The target was a DUF192 domain-containing protein.

Target sequence: MAPSIAPTLLCVRNQTRGTVLCPRAMLARSFRDSTRGLLGRPQLSPDEGMLIEAAPFLPLMWMHTFFMAYPIDIVFLGQDNMVMKIQASLEPWRLSAIVFGARKAIELAAGAALEAKTAEGDFISLKTI

Starting antibody Fv, with heavy (HC) and light (LC) chains each numbered sequentially: VH: QVQLQESGPGLVKPSETLSLTCTVSGFISTTDRWHWVRQAPGKGLEWLGVIRFSGKTYYNTPFTSRLTISVDTSKNQFSLKLSSVTAADTAVYYCARTYFYTIKHWGQGTLVTVSS VL: EIVLTQSPDFQSVTPKEKVTITCRASQSVELRLHWYQQKPDQSPKLLIKHADELHSGIPSRFSGSGSGTDFTLTINSLEAEDAATYYCQQDVSKPITFGQGTKLEIK

A model of the two together, with the target as the first chain:
Amino acid sequence: MAPSIAPTLLCVRNQTRGTVLCPRAMLARSFRDSTRGLLGRPQLSPDEGMLIEAAPFLPLMWMHTFFMAYPIDIVFLGQDNMVMKIQASLEPWRLSAIVFGARKAIELAAGAALEAKTAEGDFISLKTI
Amino acid sequence: QVQLQESGPGLVKPSETLSLTCTVSGFISTTDRWHWVRQAPGKGLEWLGVIRFSGKTYYNTPFTSRLTISVDTSKNQFSLKLSSVTAADTAVYYCARTYFYTIKHWGQGTLVTVSS
Amino acid sequence: EIVLTQSPDFQSVTPKEKVTITCRASQSVELRLHWYQQKPDQSPKLLIKHADELHSGIPSRFSGSGSGTDFTLTINSLEAEDAATYYCQQDVSKPITFGQGTKLEIK
């Protein structure tokens, strides 16, 4: 019998480059989690990240790092899981760009996108683990 | 480019403490993890333990009573102390770094012989 | 503790042949199985990460596959420089463990 509150975990792969972008990403489970991202959570393992889905009624995504203790990478995906924009090493206390058409955002350790060779136009695979 | 270099005595007497230092060229990141791994002559790789920037450690079970790993972030160094050594502790000792999910960077290794 | 069992322990191989090395985990390691090459008197070198991702600078004759408990490293056309000992390694849980190693030699 599985716990009803266990987080969904995903392996995030860059299919275009054949790399792992994040080996254990948590799927945001609520609108509040989607709005907050990693904010207000215990610091995750460096191997972990968060996948945030855009609200169904919003045509854009806009992220922030207020109250963060460390910089992060943010990778924005469109409907087909194509990378639309990368904000690398966004420092604490900043706003991301507003990304129209983004349907998902992945928050990662700073430098992860570069290490995985991820660029705009790449296609991302999301696999439940 | 990140480089790791082990240093310390190559010969240690039985019952004494083996002490090694790993010097990192470059910056110690708060997200990195730093490992010690050893390899007895002709044998496989044996993981000893890990330390994070915060000083949090995890030691492999056989070594929990004898092993201390520490970090000095001001010197970009982390160290290993293994107490009460015997001939079974003779090995090449490697320091290693987890960088974005995997152990990617290894030092050259240093042979430590435990002998009278 | 997760035990990794490699097969074979040793293999003598003719150049240009295909070589297959397996690694079986005592419980699921998901995709967090990595492969290292160690030549005599050298440090281990990362070959394959996350089961099938080729590390930067590694020749394309190397490939990896598998998930869960059963994993394979393949060298499609063995070169003389590939004579080495190969280790699988998991990091899904602590303690981190390595397979016992597979030594490849040239005939």

Every structure and binding outcome here was predicted by computation, not measured.

## Mutant 1: HC K104R

Binding-wise, HC K104R was predicted to be impaired. In the parent (the best design so far), HC Lys104 formed a salt bridge with target Glu115, but the mutant could not be placed reliably on the target. Arginine kept the charge, so its bulkier tip may have fitted poorly.

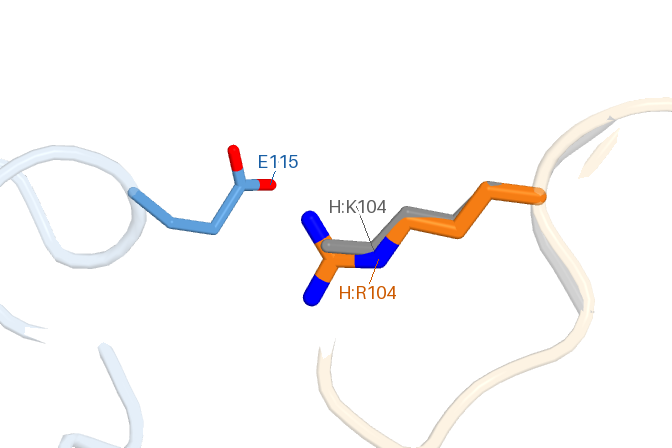
HC K104R overlaid on the parent's pose near target Glu115, with the old side chain gray, the new one orange and the target blue. These views use one predicted model apiece and draw its polar contacts as dashes; the discussion ignores those that don't recur across predictions.

## Mutant 2: HC R52V, LC E30M

With HC R52V and LC E30M, the binder was expected to bind less readily. HC Arg52 had only grazed target Ser45 and Pro46, whereas LC Glu30 had a salt bridge to target Arg24. No clear binding mode emerged, possibly because methionine could not preserve that bridge, though neither mutation was tested alone.

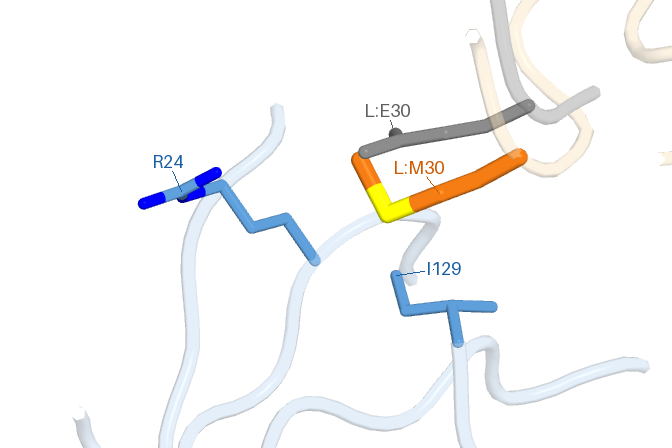
LC E30M with target Arg24 and Ile129.

## Mutant 3: LC E30L, L31R, D52M

LC E30L, L31R and D52M made a losing combination for predicted binding. They removed the acids paired with target Arg24 and Arg13, and put a positive charge where LC Leu31 had rested against target Cys11. The complex was uncertain, perhaps because a more positive light chain suited this basic patch poorly.

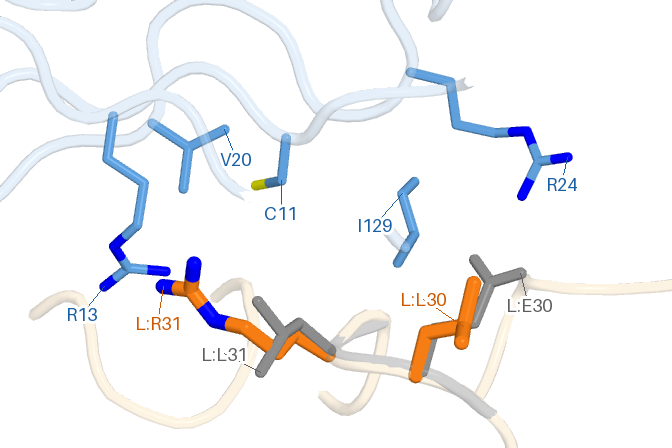
LC L31R and E30L on the parent's pose, with target Cys11, Arg13, Val20, Arg24 and Ile129.

## Mutant 4: HC F100T, LC E30I

HC F100T with LC E30I reduced predicted affinity. HC Phe100 had lain against target Gly111, Ala112 and Glu115, and the mutant had no dependable pose. The small, polar threonine may have covered that surface poorly, while isoleucine could not form a salt bridge with target Arg24.

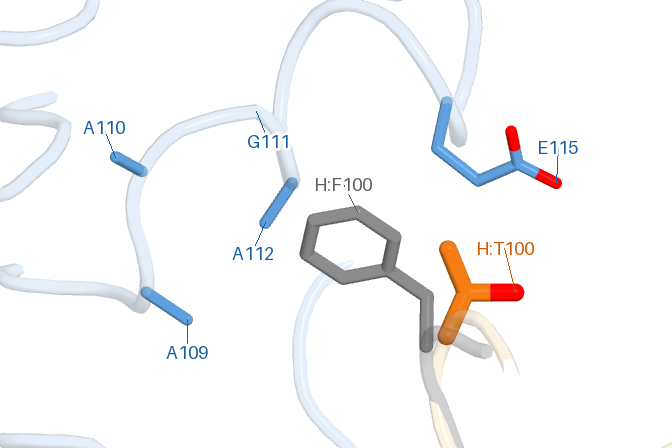
HC F100T on the parent's pose, with target Ala109 to Ala112 and Glu115.

## Mutant 5: HC T31L, LC D52S

The HC T31L, LC D52S mutant was modelled as binding less tightly than the parent. HC Thr31 had touched target Pro46, and LC Asp52 had paired with target Arg13. The new contacts were unresolved, leaving both crowding by leucine and the lost charge as possible causes.

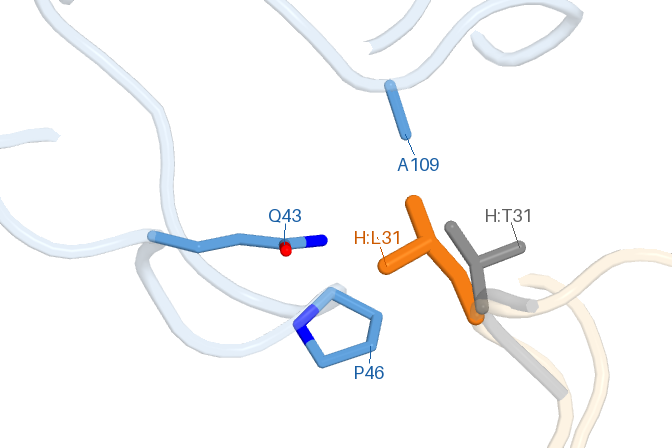
HC T31L on the parent's pose, with target Gln43, Pro46 and Ala109.

## Mutant 6: HC F100H

Predicted binding was impaired by HC F100H. Phenylalanine had covered target Gly111, Ala112 and Glu115, whereas the histidine mutant found no convincing placement. This single mutation suggested that a polar ring was a poor substitute for a hydrophobic side chain here.

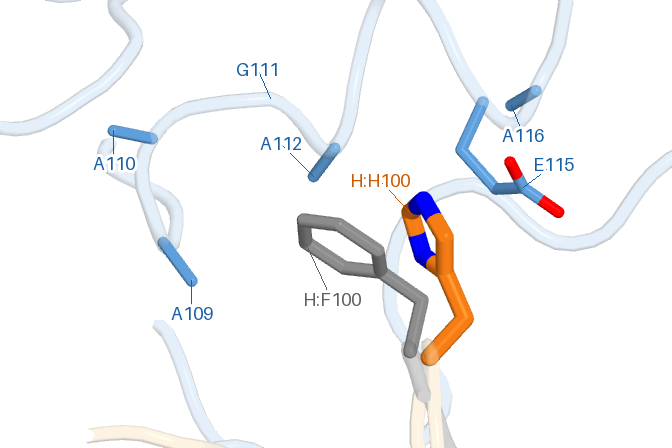
HC F100H on the parent's pose, with target Ala109 to Ala112, Glu115 and Ala116.

## Mutant 7: HC F100L, LC E30R, D52E

Carrying HC F100L with LC E30R and D52E, the binder was predicted to engage the target less readily. Leucine replaced the ring beside target Ala112, LC E30R reversed the charge facing target Arg24, and LC D52E lengthened the acid paired with target Arg13. Charge repulsion was plausible, but there was no trustworthy pose to support it.

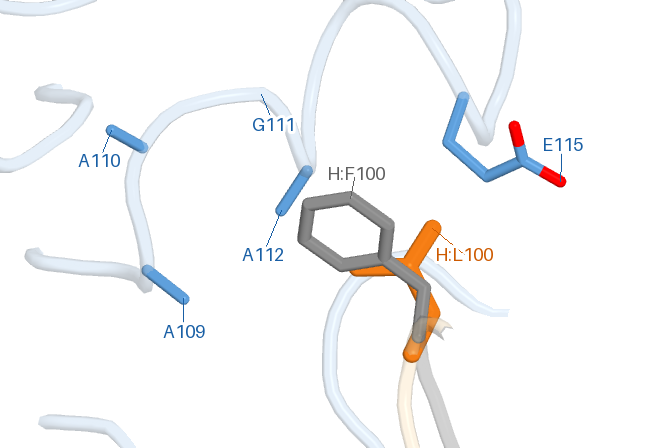
HC F100L on the parent's pose, with target Ala109 to Ala112 and Glu115.

## Mutant 8: HC R52Y, Y99N, F100S

HC R52Y, Y99N and F100S together lost out on computed binding. HC Arg52 had been marginal, but HC Tyr99 and Phe100 had both leaned on the target helix carrying Glu115. The mutant's placement was unclear, and trading two rings for small polar groups may have removed too much packing.

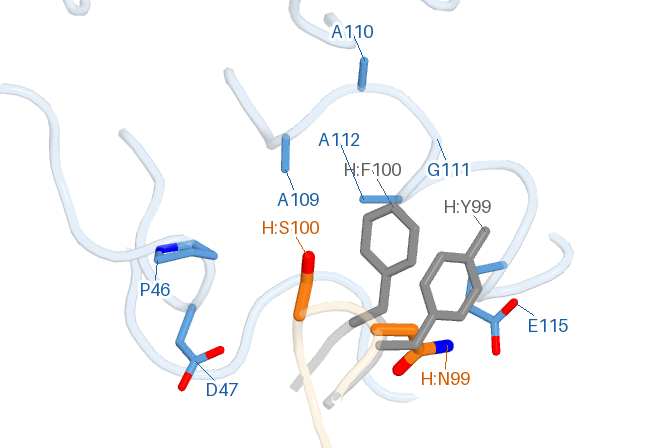
HC F100S and Y99N on the parent's pose, with target Pro46, Asp47, Ala109 to Ala112 and Glu115.

## Mutant 9: LC H50Y, S56W

LC H50Y and S56W lowered the expected affinity. LC His50 had sat against target Val20, while LC Ser56 had just brushed target Lys117. Both replacements added bulk that may not have fitted, but the complex was too uncertain to explain the result. The starting design remained the parent.

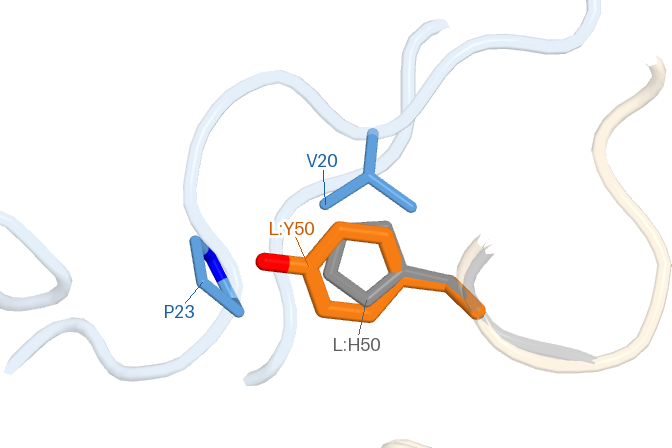
LC H50Y on the parent's pose, with target Val20 and Pro23.

## Mutant 10: HC F100L

HC F100L alone gave a tighter predicted complex and became the parent. Leucine kept phenylalanine's contacts with target Gly111, Ala112 and Glu115, while packing was lost between HC Tyr99 and target Glu115 and between LC Arg32 and target Asp47. These contacts did not explain the gain, though a branched aliphatic group may have fitted better. The result implicated one or both LC mutations in mutant 7's decline.

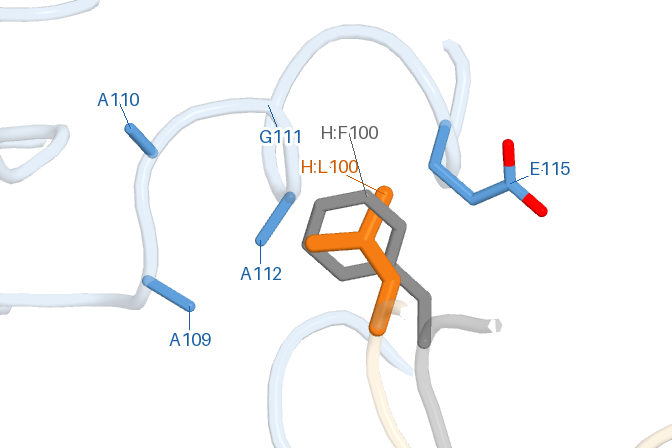
HC F100L with target Ala109 to Ala112 and Glu115.

## Mutant 11: HC T30P, F53Y

Modelled binding improved with HC T30P and F53Y, and both were carried forward. HC Thr30 had scarcely reached target Tyr70, whereas proline settled against it. HC position 53 made no lasting contact before or after. Proline often packs well against aromatic rings, making it the likelier contributor, but its effect was not isolated.

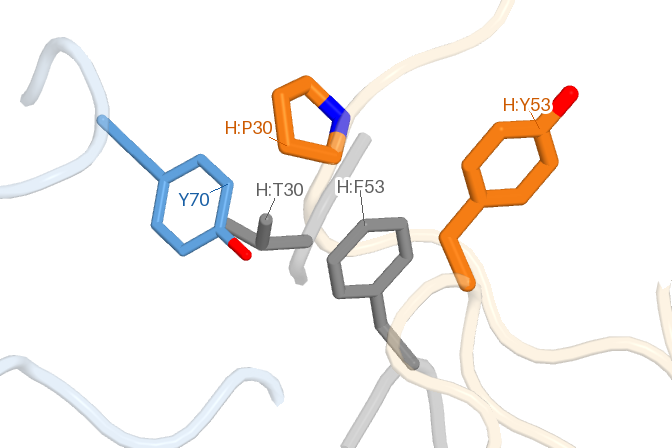
HC T30P and F53Y with target Tyr70.

## Mutant 12: HC T31V, R33K, LC H55F

With HC T31V, HC R33K and LC H55F, the binder was expected to bind more readily, and it became the parent. HC position 31 switched from target Pro46 to Tyr70. HC Lys33 kept arginine's contact with target Pro46 but lost its salt bridge to Asp47. LC Phe55 skimmed target Glu115, where histidine had made no steady contact, and LC Glu53 gained packing against target Val20. The new packing may have outweighed the lost bridge, though no single mutation could be credited.

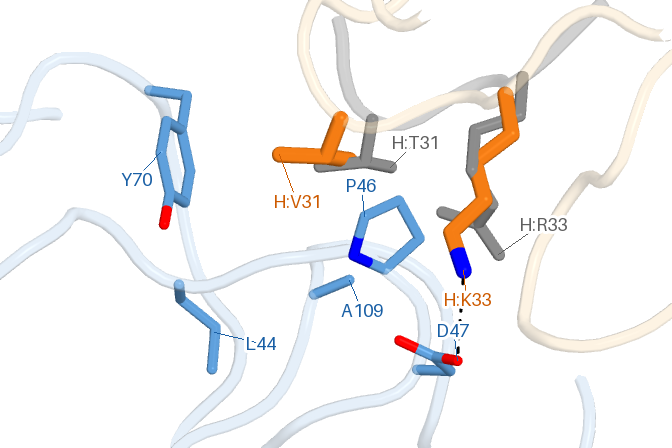
HC T31V and R33K with target Leu44, Pro46, Asp47, Tyr70 and Ala109.

## Mutant 13: HC V31T, LC R32I

HC V31T with LC R32I was a winner for predicted binding, and both were kept. LC Arg32 had touched target Pro23 and paired with Asp47, but sat near the like charge of target Arg24. Isoleucine gave up the bridge and packed against both Pro23 and Arg24. The restored HC Thr31 held target Tyr70 and added Ala109.

Elsewhere, salt bridges formed from HC Lys33 to target Glu48 and from LC Glu30 to target Lys127. HC Tyr101 gained target Ala112, while LC Glu53 lost its packing against target Val20. Relief of repulsion plausibly helped, although the two mutations were not separated.

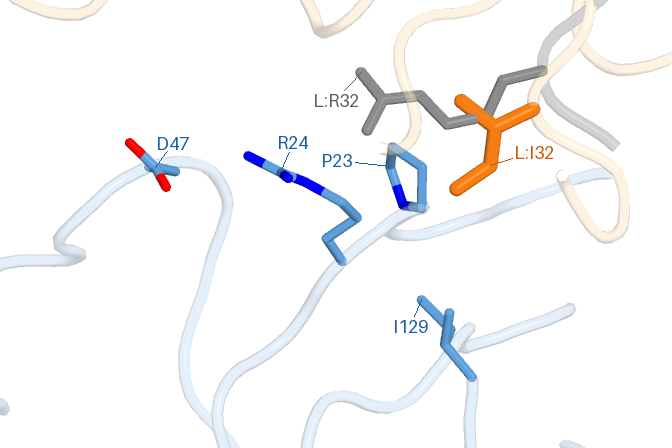
LC R32I with target Pro23, Arg24, Asp47 and Ile129.

## Mutant 14: HC L100I

HC L100I was roughly neutral for predicted affinity, so the parent kept leucine. Both isomers contacted target Gly111, Ala112 and Glu115, while packing against target Ala109 passed from HC Thr31 to HC Tyr101. The site apparently tolerated either branching pattern.

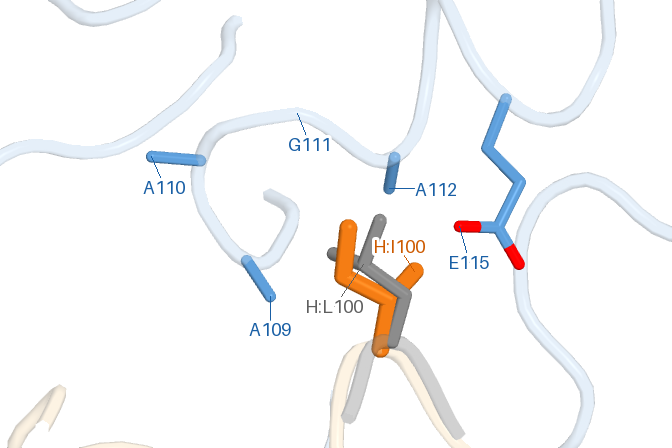
HC L100I with target Ala109 to Ala112 and Glu115.

## What the predictions favored

Mutant 13 was the best design, with a confidently modelled interface and far better predicted binding than the start. Its net mutations were HC T30P, R33K, F53Y and F100L, and LC R32I and H55F.

Final sequence: VH: QVQLQESGPGLVKPSETLSLTCTVSGFISPTDKWHWVRQAPGKGLEWLGVIRYSGKTYYNTPFTSRLTISVDTSKNQFSLKLSSVTAADTAVYYCARTYLYTIKHWGQGTLVTVSS VL: EIVLTQSPDFQSVTPKEKVTITCRASQSVELILHWYQQKPDQSPKLLIKHADELFSGIPSRFSGSGSGTDFTLTINSLEAEDAATYYCQQDVSKPITFGQGTKLEIK

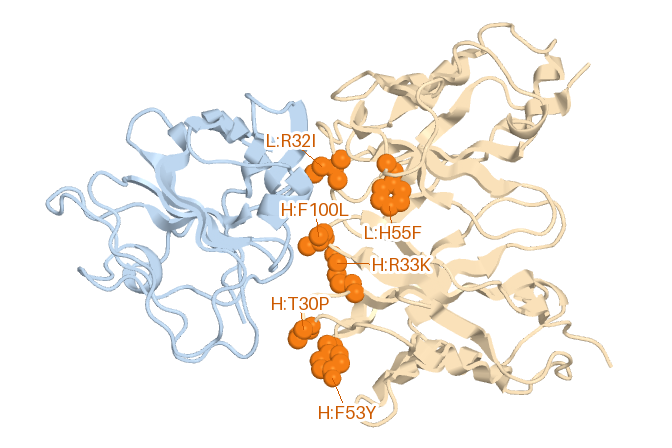
The final complex, with the target pale blue, the binder pale orange and side chains that differ from the start as orange spheres.

The clearest preferences came from single mutations. The predictions favored leucine or isoleucine at HC 100, against target Gly111, Ala112 and Glu115, and lysine over arginine at HC 104, opposite target Glu115.

Combined mutations and final contacts gave less direct support for compact HC Pro30 and Thr31 against target Tyr70, and for nonpolar LC Ile32 against target Pro23 and Arg24. Opposite charges paired HC Lys33, HC Arg52, LC Lys49 and LC Glu30 with target Glu48, Asp47, Glu115 and Lys127, respectively. HC Tyr101 supplied both a ring for packing and hydrogen bonds to the target backbone at Glu48 and Ala109. LC Leu31 and His50 covered target Val20, whose backbone hydrogen-bonded to LC Glu53.

The predictions disfavored polar residues at HC 100 and, more tentatively, positive charge near target Arg24. Every mutant replacing LC Glu30 or Asp52 also fared worse, so keeping both acids was the safer choice, although neither was changed alone and LC Asp52's bridge was absent from the final interface.